The target is the putative transcriptional regulatory protein FixJ from Parasutterella.

Target sequence: MLIRIVDDDEDLAESLKFLLEPEGWKVVSYLSAEDYLKSDAPSVEGCLLLDIRMPGLSGLELQEKMKERGWEVPIIFLTGHGDVDVAVQAMKFGAYDFLQKPVKAERLIQAISSVASILKEKRDYGASLEYWYKKFQLLTDRERSVTILASQGLLNQEISERLNISTRTVHTHRLNSYKKLDVHSTSDLAPIAALYRSRKITL

Starting nanobody, numbered sequentially along the chain: QVQLVETGGGLVQPGGSLRLSCTASGFIFKLLLATWYRQAPGKQRELVAVILAKDGATNYTDSVRGRFTISRDNTKNMVYLQMNSLKPEDTAVYYCNVNFSGSWGQGTQVTVSS

Backbone model:
Amino acid sequence: MLIRIVDDDEDLAESLKFLLEPEGWKVVSYLSAEDYLKSDAPSVEGCLLLDIRMPGLSGLELQEKMKERGWEVPIIFLTGHGDVDVAVQAMKFGAYDFLQKPVKAERLIQAISSVASILKEKRDYGASLEYWYKKFQLLTDRERSVTILASQGLLNQEISERLNISTRTVHTHRLNSYKKLDVHSTSDLAPIAALYRSRKITL
Amino acid sequence: QVQLVETGGGLVQPGGSLRLSCTASGFIFKLLLATWYRQAPGKQRELVAVILAKDGATNYTDSVRGRFTISRDNTKNMVYLQMNSLKPEDTAVYYCNVNFSGSWGQGTQVTVSS
Repeated sequence: MLIRIVDDDEDLAESLKFLLEPEGWKVVSYLSAEDYLKSDAPSVEGCLLLDIRMPGLSGLELQEKMKERGWEVPIIFLTGHGDVDVAVQAMKFGAYDFLQKPVKAERLIQAISSVASILKEKRDYGASLEYWYKKFQLLTDRERSVTILASQGLLNQEISERLNISTRTVHTHRLNSYKKLDVHSTSDLAPIAALYRSRKITL
Repeated sequence: QVQLVETGGGLVQPGGSLRLSCTASGFIFKLLLATWYRQAPGKQRELVAVILAKDGATNYTDSVRGRFTISRDNTKNMVYLQMNSLKPEDTAVYYCNVNFSGSWGQGTQVTVSS
């Protein structure tokens, strides 16, 4: 698993690398968000330790640019004193965790191990598209349509307008579909989006 | 690099009101959130208020809840803090920030004294 560090504090980055490499992880550091965007291969499985407050692009801005590019590397933010309460509000932007500086070794290793467990579950769960195709067949026709449109990023209002049903009905179909697929967020619908793009499923 | 300019501070009596303004200029990718912090002499900077750009959700530190209101102007990259029912404990230099930027302005002094 690749551990990426983006932090303008070079001494901290070296200390984290020294701490983490003995755990058996490959560690790469970047001194800026811009260098990270230029150099990373986001398809390489792992996570990102991301300083939230940096010169140039901040960690929050980097996260947003990654989202715009479709980069789905899990993010653990590193926060300074006085920013913790704001960082909690930033969890709405999809961070996996946040750690307050100075970073305690035990807490860091625990946070990374939790992400590793989530990634392992997604690997095991993201078996062949045949598996997802079979699960998709358990949905009703309406649940299928709502799920495909949700996988394409449409909001409930947009789905409601497209399918000519109420937003309350869209919400109900989404809830039922997520239960049947055993998923918890829109990002977990990536296999459904893949089936749709490959024309294995249709509206 | 973002540039932040805070204005609107001053001297007021207890129970008075002030409206702080923050102009954010320079390079801003897009506004994702905005914050107000304050720092009293000899103390660490503390969060006062936050507003999220996506849905307009706000939150406040307990000592100002119900008295202070954070807001923004979507068209001008401006952030405001309306401060009502001011108390001597609100005396501090007030700073805004956007997107957790690494840049800070000079702040604006608020003094509440009888």

All structures and binding effects described here come from computational prediction, with no experimental measurement behind them.

The first step is Lys30His in the binder's CDR1, where lysine forms salt bridges with the target's Glu64 and Glu68. The variant ranks far lower and has no reliable pose. Histidine is shorter and mostly uncharged, so it probably serves these acidic residues poorly.

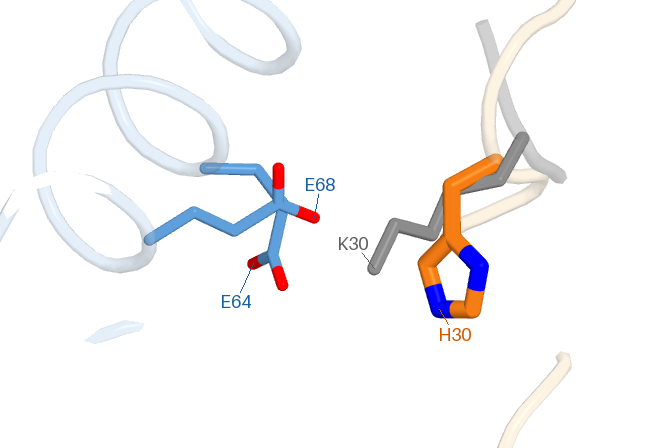
Lys30His overlaid on the earlier pose near Glu64 and Glu68, with the old side chain gray, the new one orange and target residues blue. Throughout, dashed lines are the polar contacts of just the one model drawn; the description keeps to bonds found in a majority of the models.

Asn97Trp replaces a CDR3 residue that hydrogen-bonds to the target's Arg53. Predicted affinity falls sharply, and no binding mode can be assigned with confidence. The large indole may not fit where a small amide sits.

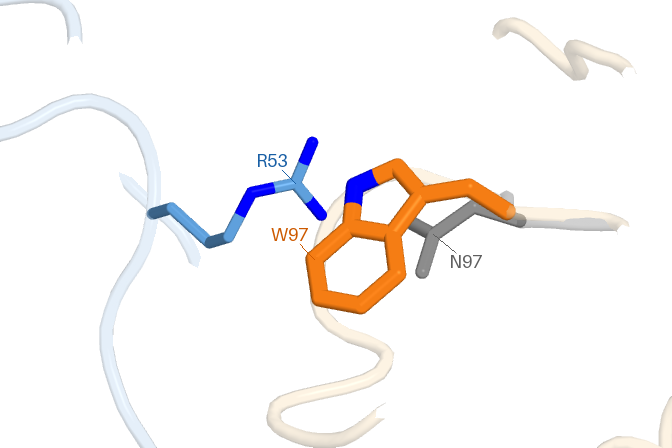
Asn97Trp overlaid on the earlier pose beside the target's Arg53.

Phe29Trp/Asn97Trp/Ser101Glu pairs that replacement with two others. Phe29 in CDR1 lies against the target's Glu61, Glu64 and Lys65, while Ser101 in CDR3 bonds through its backbone to the target's Arg53. This variant also ranks far lower, with an uncertain pose. Asn97Trp is damaging enough alone that little can be learned about its companions.

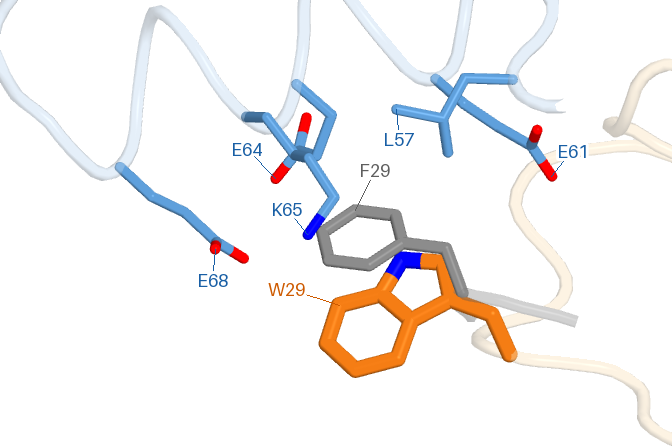
Phe29Trp overlaid on the earlier pose near the target's Glu61, Glu64 and Lys65.

In Phe29Trp/Leu33Phe/Gly102Asn, the same position 29 replacement joins changes at Leu33, a CDR1 residue touching the target's Leu60 and Val86, and Gly102, a CDR3 residue grazing its Arg53 and Met54. The combination is predicted to destabilize the complex severely, leaving no dependable pose. All three side chains grow, so crowding is plausible.

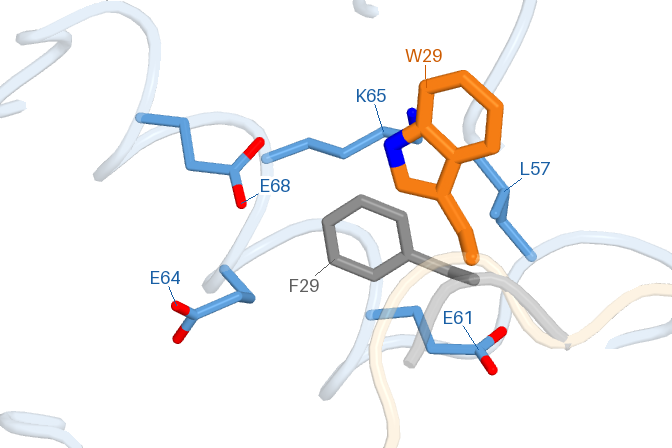
Phe29Trp superimposed on the earlier pose, with the target's Leu57, Glu61, Glu64, Lys65 and Glu68.

Gly102Thr changes only that lightly contacting glycine. Predicted affinity rises, and this becomes the working design. Threonine rests against the target's Arg53, Met54 and Pro55, suggesting that a small side chain fills unused space along this loop. Elsewhere, the binder's Leu32 and Leu52 gain contact with the target's Phe93 and Val50 reaches its Gln89, although Trp104 leaves its Arg53.

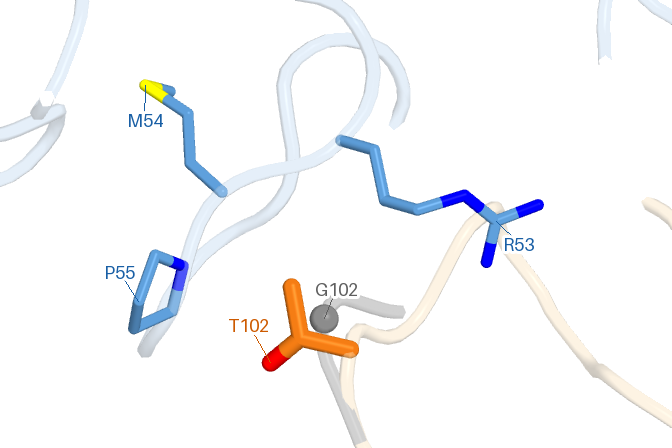
Gly102Thr beside the target's Arg53, Met54 and Pro55.

The next step is Leu32Ile/Lys54Arg/Ala57Pro. Leu32 in CDR1 touches the target's Leu60, Glu61, Glu64 and Phe93. In CDR2, Lys54 has no consistent partner and Ala57 only brushes the target's Lys92. The modelled interaction gets much weaker, and the binder cannot be placed reliably. Isoleucine's branching could disturb packing, or proline could distort the loop, but the effects are not separable.

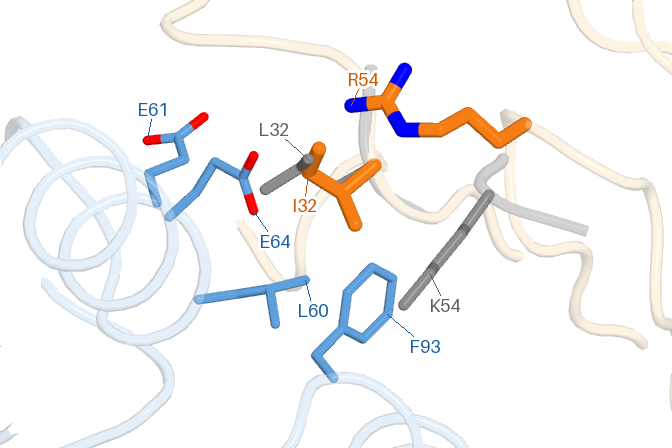
Leu32Ile and Lys54Arg overlaid on the earlier pose, with the target's Leu60, Glu61, Glu64 and Phe93.

Leu52Asn puts a polar amide in place of a CDR2 leucine lying against the target's Lys92 and Phe93. The variant ranks far below the working design and yields no trustworthy pose. In this sequence context, asparagine apparently fails to make up for the lost nonpolar packing.

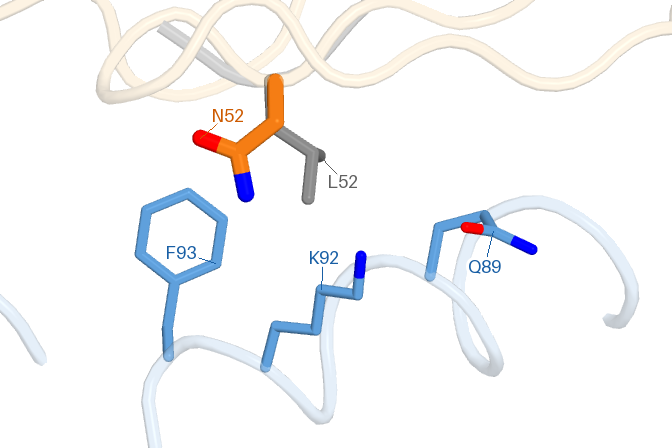
Leu52Asn overlaid on the earlier pose near the target's Gln89, Lys92 and Phe93.

Phe100Tyr adds a hydroxyl to a CDR3 ring nestled among the target's Ile52, Arg53, Leu60, Asp83, Val86 and Ala90. Predicted affinity drops steeply. Tyrosine keeps four of these neighbours but loses Asp83 and Ala90, and the binder's Leu32, Thr35 and Asn59 each give up a contact. This largely nonpolar pocket probably has little tolerance for the extra length and polarity.

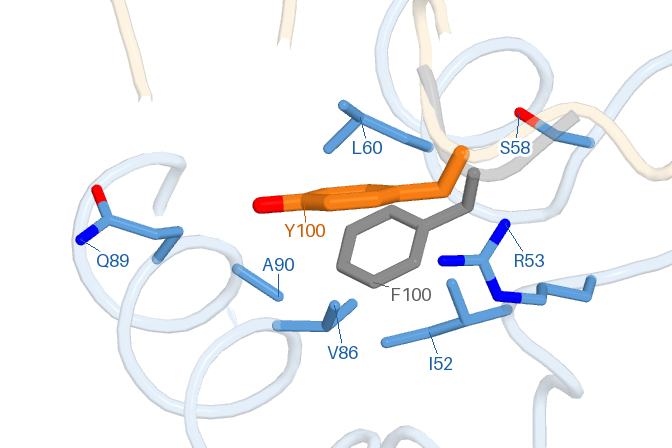
Phe100Tyr among the target's Ile52, Arg53, Leu60, Val86 and Ala90.

Phe29Lys/Ala57Ser/Phe100Ile removes both that ring and the one lying along the target's Glu61, Glu64, Lys65 and Glu68, and alters the alanine near its Lys92. The set is predicted to stabilize the complex, so all three replacements enter the working design. Ile100 contacts the target's Ile52, Arg53, Leu60 and Val86, while Ser57 still only skims Lys92. Lys29 sits near the like-charged target Lys65, and the binder's Lys30 loses its salt bridge to Glu68. The contacts do not explain the gain, though a compact aliphatic residue may suit the pocket.

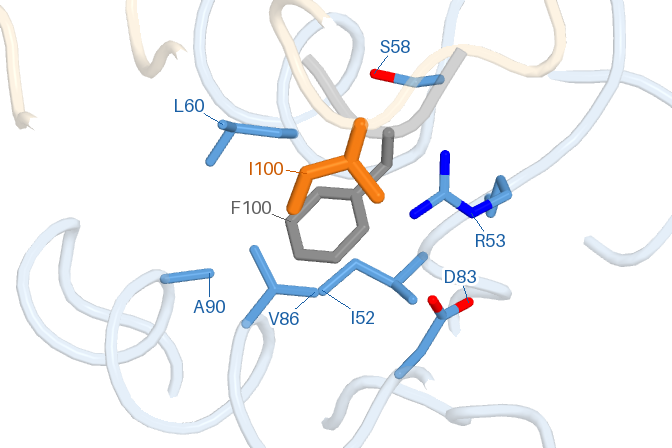
Phe100Ile among the target's Ile52, Arg53, Leu60, Asp83 and Val86.

Leu33Val/Leu52Phe/Asn59Met/Asn97Lys spans all three loops. On the target, Leu33 touches Leu60 and Val86, Leu52 touches Lys92 and Phe93, Asn59 meets Gln89, and Asn97 bonds to Arg53. The modelled interaction weakens greatly, with no convincing pose. Placing lysine beside the positive Arg53 is one possible cause among several.

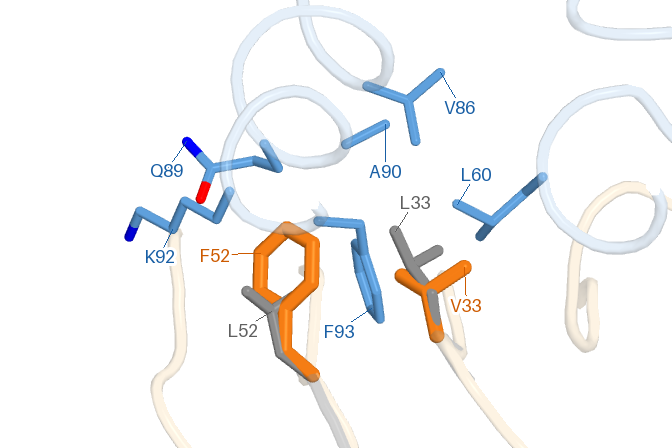
Leu52Phe and Leu33Val overlaid on the earlier pose, with the target's Leu60, Val86, Lys92 and Phe93.

Leu32Tyr/Leu52Asn/Asn97Ile/Ile100Phe changes the two leucines contacting the target's Phe93, the asparagine bonded to its Arg53, and the pocket isoleucine. The result ranks far lower, and its placement is unresolved. Isoleucine cannot supply the side-chain hydrogen bond at 97, and tyrosine may crowd position 32, but no single cause is established.

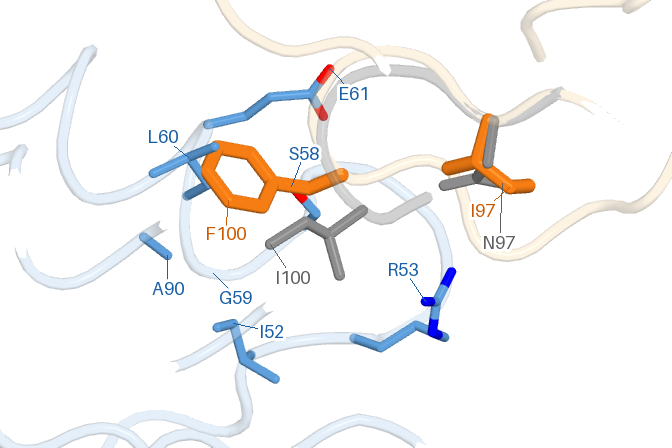
Ile100Phe and Asn97Ile overlaid on the earlier pose near the target's Ile52, Arg53 and Leu60.

In Val50Ser/Asn99Arg/Ile100Trp, the pocket residue changes along with Val50, which touches the target's Gln89 from CDR2, and Asn99, which hydrogen-bonds to its Ser58 and Glu61 from CDR3. Predicted affinity falls a long way. The binder adopts a different pose, with Ser50 against the target's Phe18, Arg99 bonding to its Glu14 and Ser29, and Trp100 lacking a steady partner. The two enlarged CDR3 residues may be too bulky for the original site.

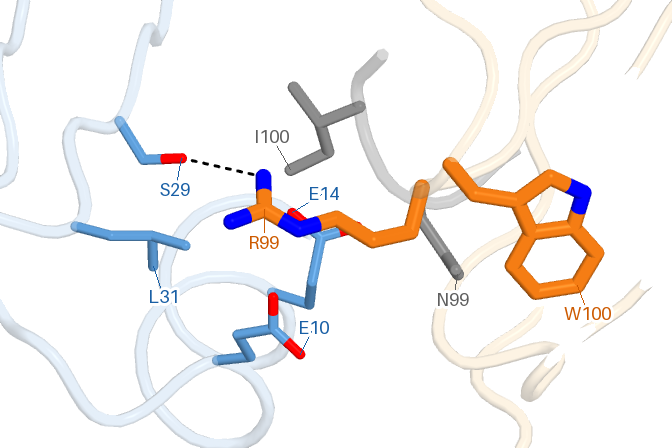
Asn99Arg and Ile100Trp, with the old binder overlaid on the new pose near the target's Glu10, Glu14, Ser29 and Leu31.

Leu52Asn/Ala53Thr/Thr58Glu/Thr102Ser alters the leucine against the target's Lys92 and Phe93, two CDR2 residues without steady contacts, and the threonine along the target's Arg53 to Pro55. The modelled interaction gets stronger, and all four replacements pass into the working design.

Asn52 hydrogen-bonds to the target's Gln89, including its backbone, and still touches Phe93, which Thr53 now grazes. Ser102 bonds to the backbone of the target's Met54, and Glu58 has no regular partner. The binder's Ile28 gains packing on Glu61 and Glu64, while its Asn97 loses the bond to Arg53. The new hydrogen bonds may contribute, but since Leu52Asn fares badly alone in an earlier background, its effect seems to depend on the surrounding sequence.

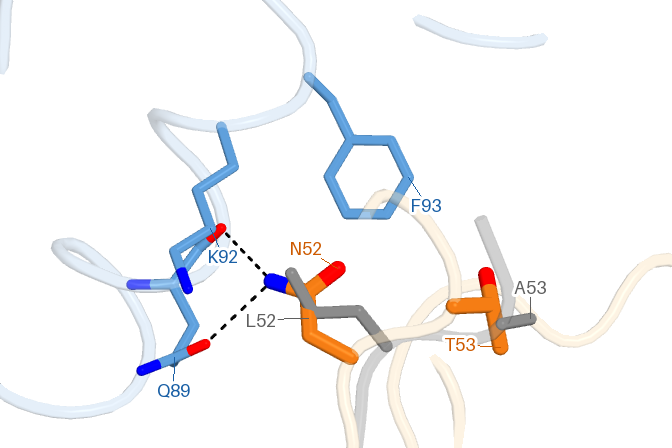
Leu52Asn and Ala53Thr beside the target's Gln89, Lys92 and Phe93.

Phe27Asp/Leu32Phe/Ser102Glu replaces a CDR1 ring at the fringe of the target's Glu61, the leucine touching its Leu60, Glu64 and Phe93, and the serine bonded to its Met54. Substantial destabilization of the complex is predicted. Asp27 finds no stable contact, Phe32 loses the target's Leu60, and Glu102 lies along the target loop without the backbone bond, close to the negative Asp8. The binder's Ile28 and Lys30 also lose packing. Charge repulsion and a poorer CDR1 fit could both matter.

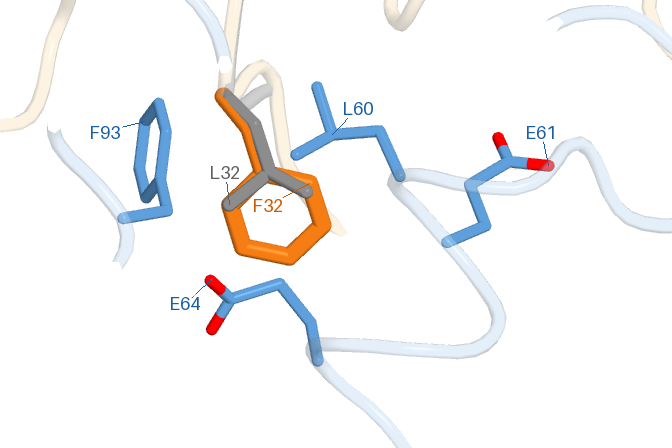
Leu32Phe among the target's Leu60, Glu61, Glu64 and Phe93.

Asn52Asp/Ile100Phe/Ser102Asp restores the pocket phenylalanine and puts acids at the positions bonded to the target's Gln89 and Met54. The variant ranks much lower and has no well-defined pose. A likely factor is that a charged aspartate, unlike asparagine or serine, cannot donate a side-chain hydrogen bond to a backbone carbonyl.

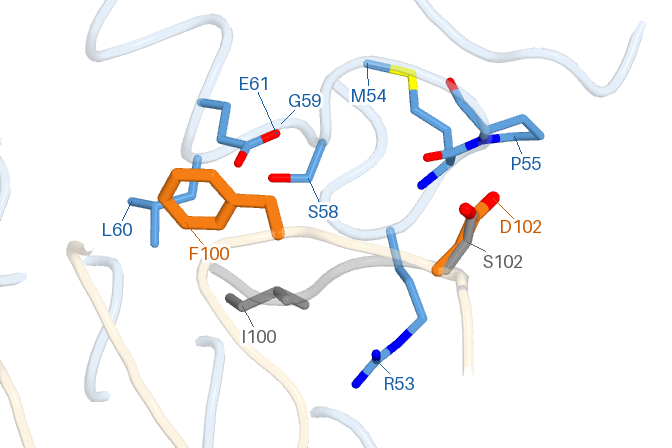
Ile100Phe and Ser102Asp overlaid on the earlier pose near the target's Arg53, Met54, Pro55 and Leu60.

Ile28Leu/Asn52His/Asn59Tyr/Ser102Thr changes the CDR1 isoleucine against the target's Glu61, Glu64 and Lys65, the asparagines bonding to and brushing its Gln89, and the serine at its Met54. Predicted affinity falls. Leu28 makes no lasting contact. His52 keeps a hydrogen bond to the target's Gln89 and Tyr59 leans on it, but the backbone bonds from positions 52 and 102 disappear. These losses may outweigh gains elsewhere, including Asn97's restored bond to the target's Arg53.

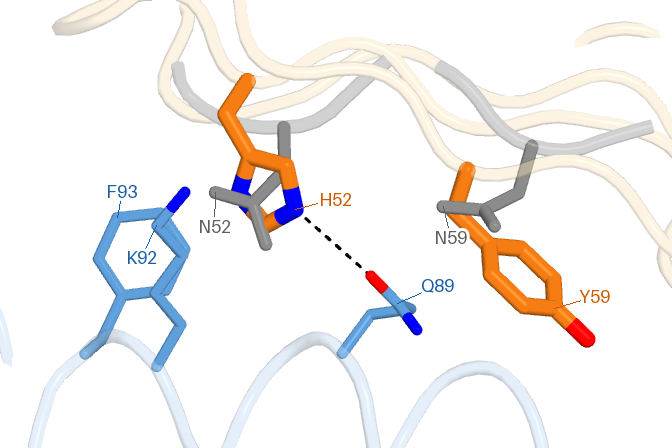
Asn52His and Asn59Tyr beside the target's Gln89, Lys92 and Phe93.

The best design overall carries Phe29Lys/Leu52Asn/Ala53Thr/Ala57Ser/Thr58Glu/Phe100Ile/Gly102Ser. It ranks far above the starting nanobody, and its interface is predicted with confidence.

Final sequence: QVQLVETGGGLVQPGGSLRLSCTASGFIKKLLLATWYRQAPGKQRELVAVINTKDGSENYTDSVRGRFTISRDNTKNMVYLQMNSLKPEDTAVYYCNVNISSSWGQGTQVTVSS

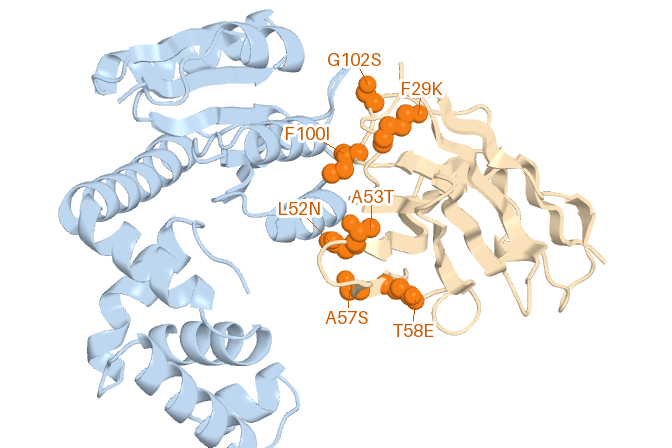
The final complex, with the target pale blue, the binder pale orange and side chains differing from the start as orange spheres.

Against this target, the predictions favor a compact hydrophobic residue at binder position 100, such as isoleucine, in the pocket formed by the target's Ile52, Arg53, Leu60 and Val86. Around it, they favor Asn99 bonding to the target's Ser58 and Glu61, and a small hydroxyl-bearing residue at 102 against its Met54. In CDR1, the preferred arrangement has Lys30 pairing with the target's Glu64, Ile28 on the same helix, and Leu32 spanning its Leu60 and Phe93. CDR2 meets the target's Gln89, Lys92 and Phe93, with Asp55 supplying a salt bridge and Asn52 supplying hydrogen bonds, although that asparagine is favored only in combination.

The predictions disfavor histidine at 30, tryptophan at 97 and tyrosine at 100. Acids at 102 and aromatic residues at 32 also appear unpromising, though they are seen only alongside other replacements.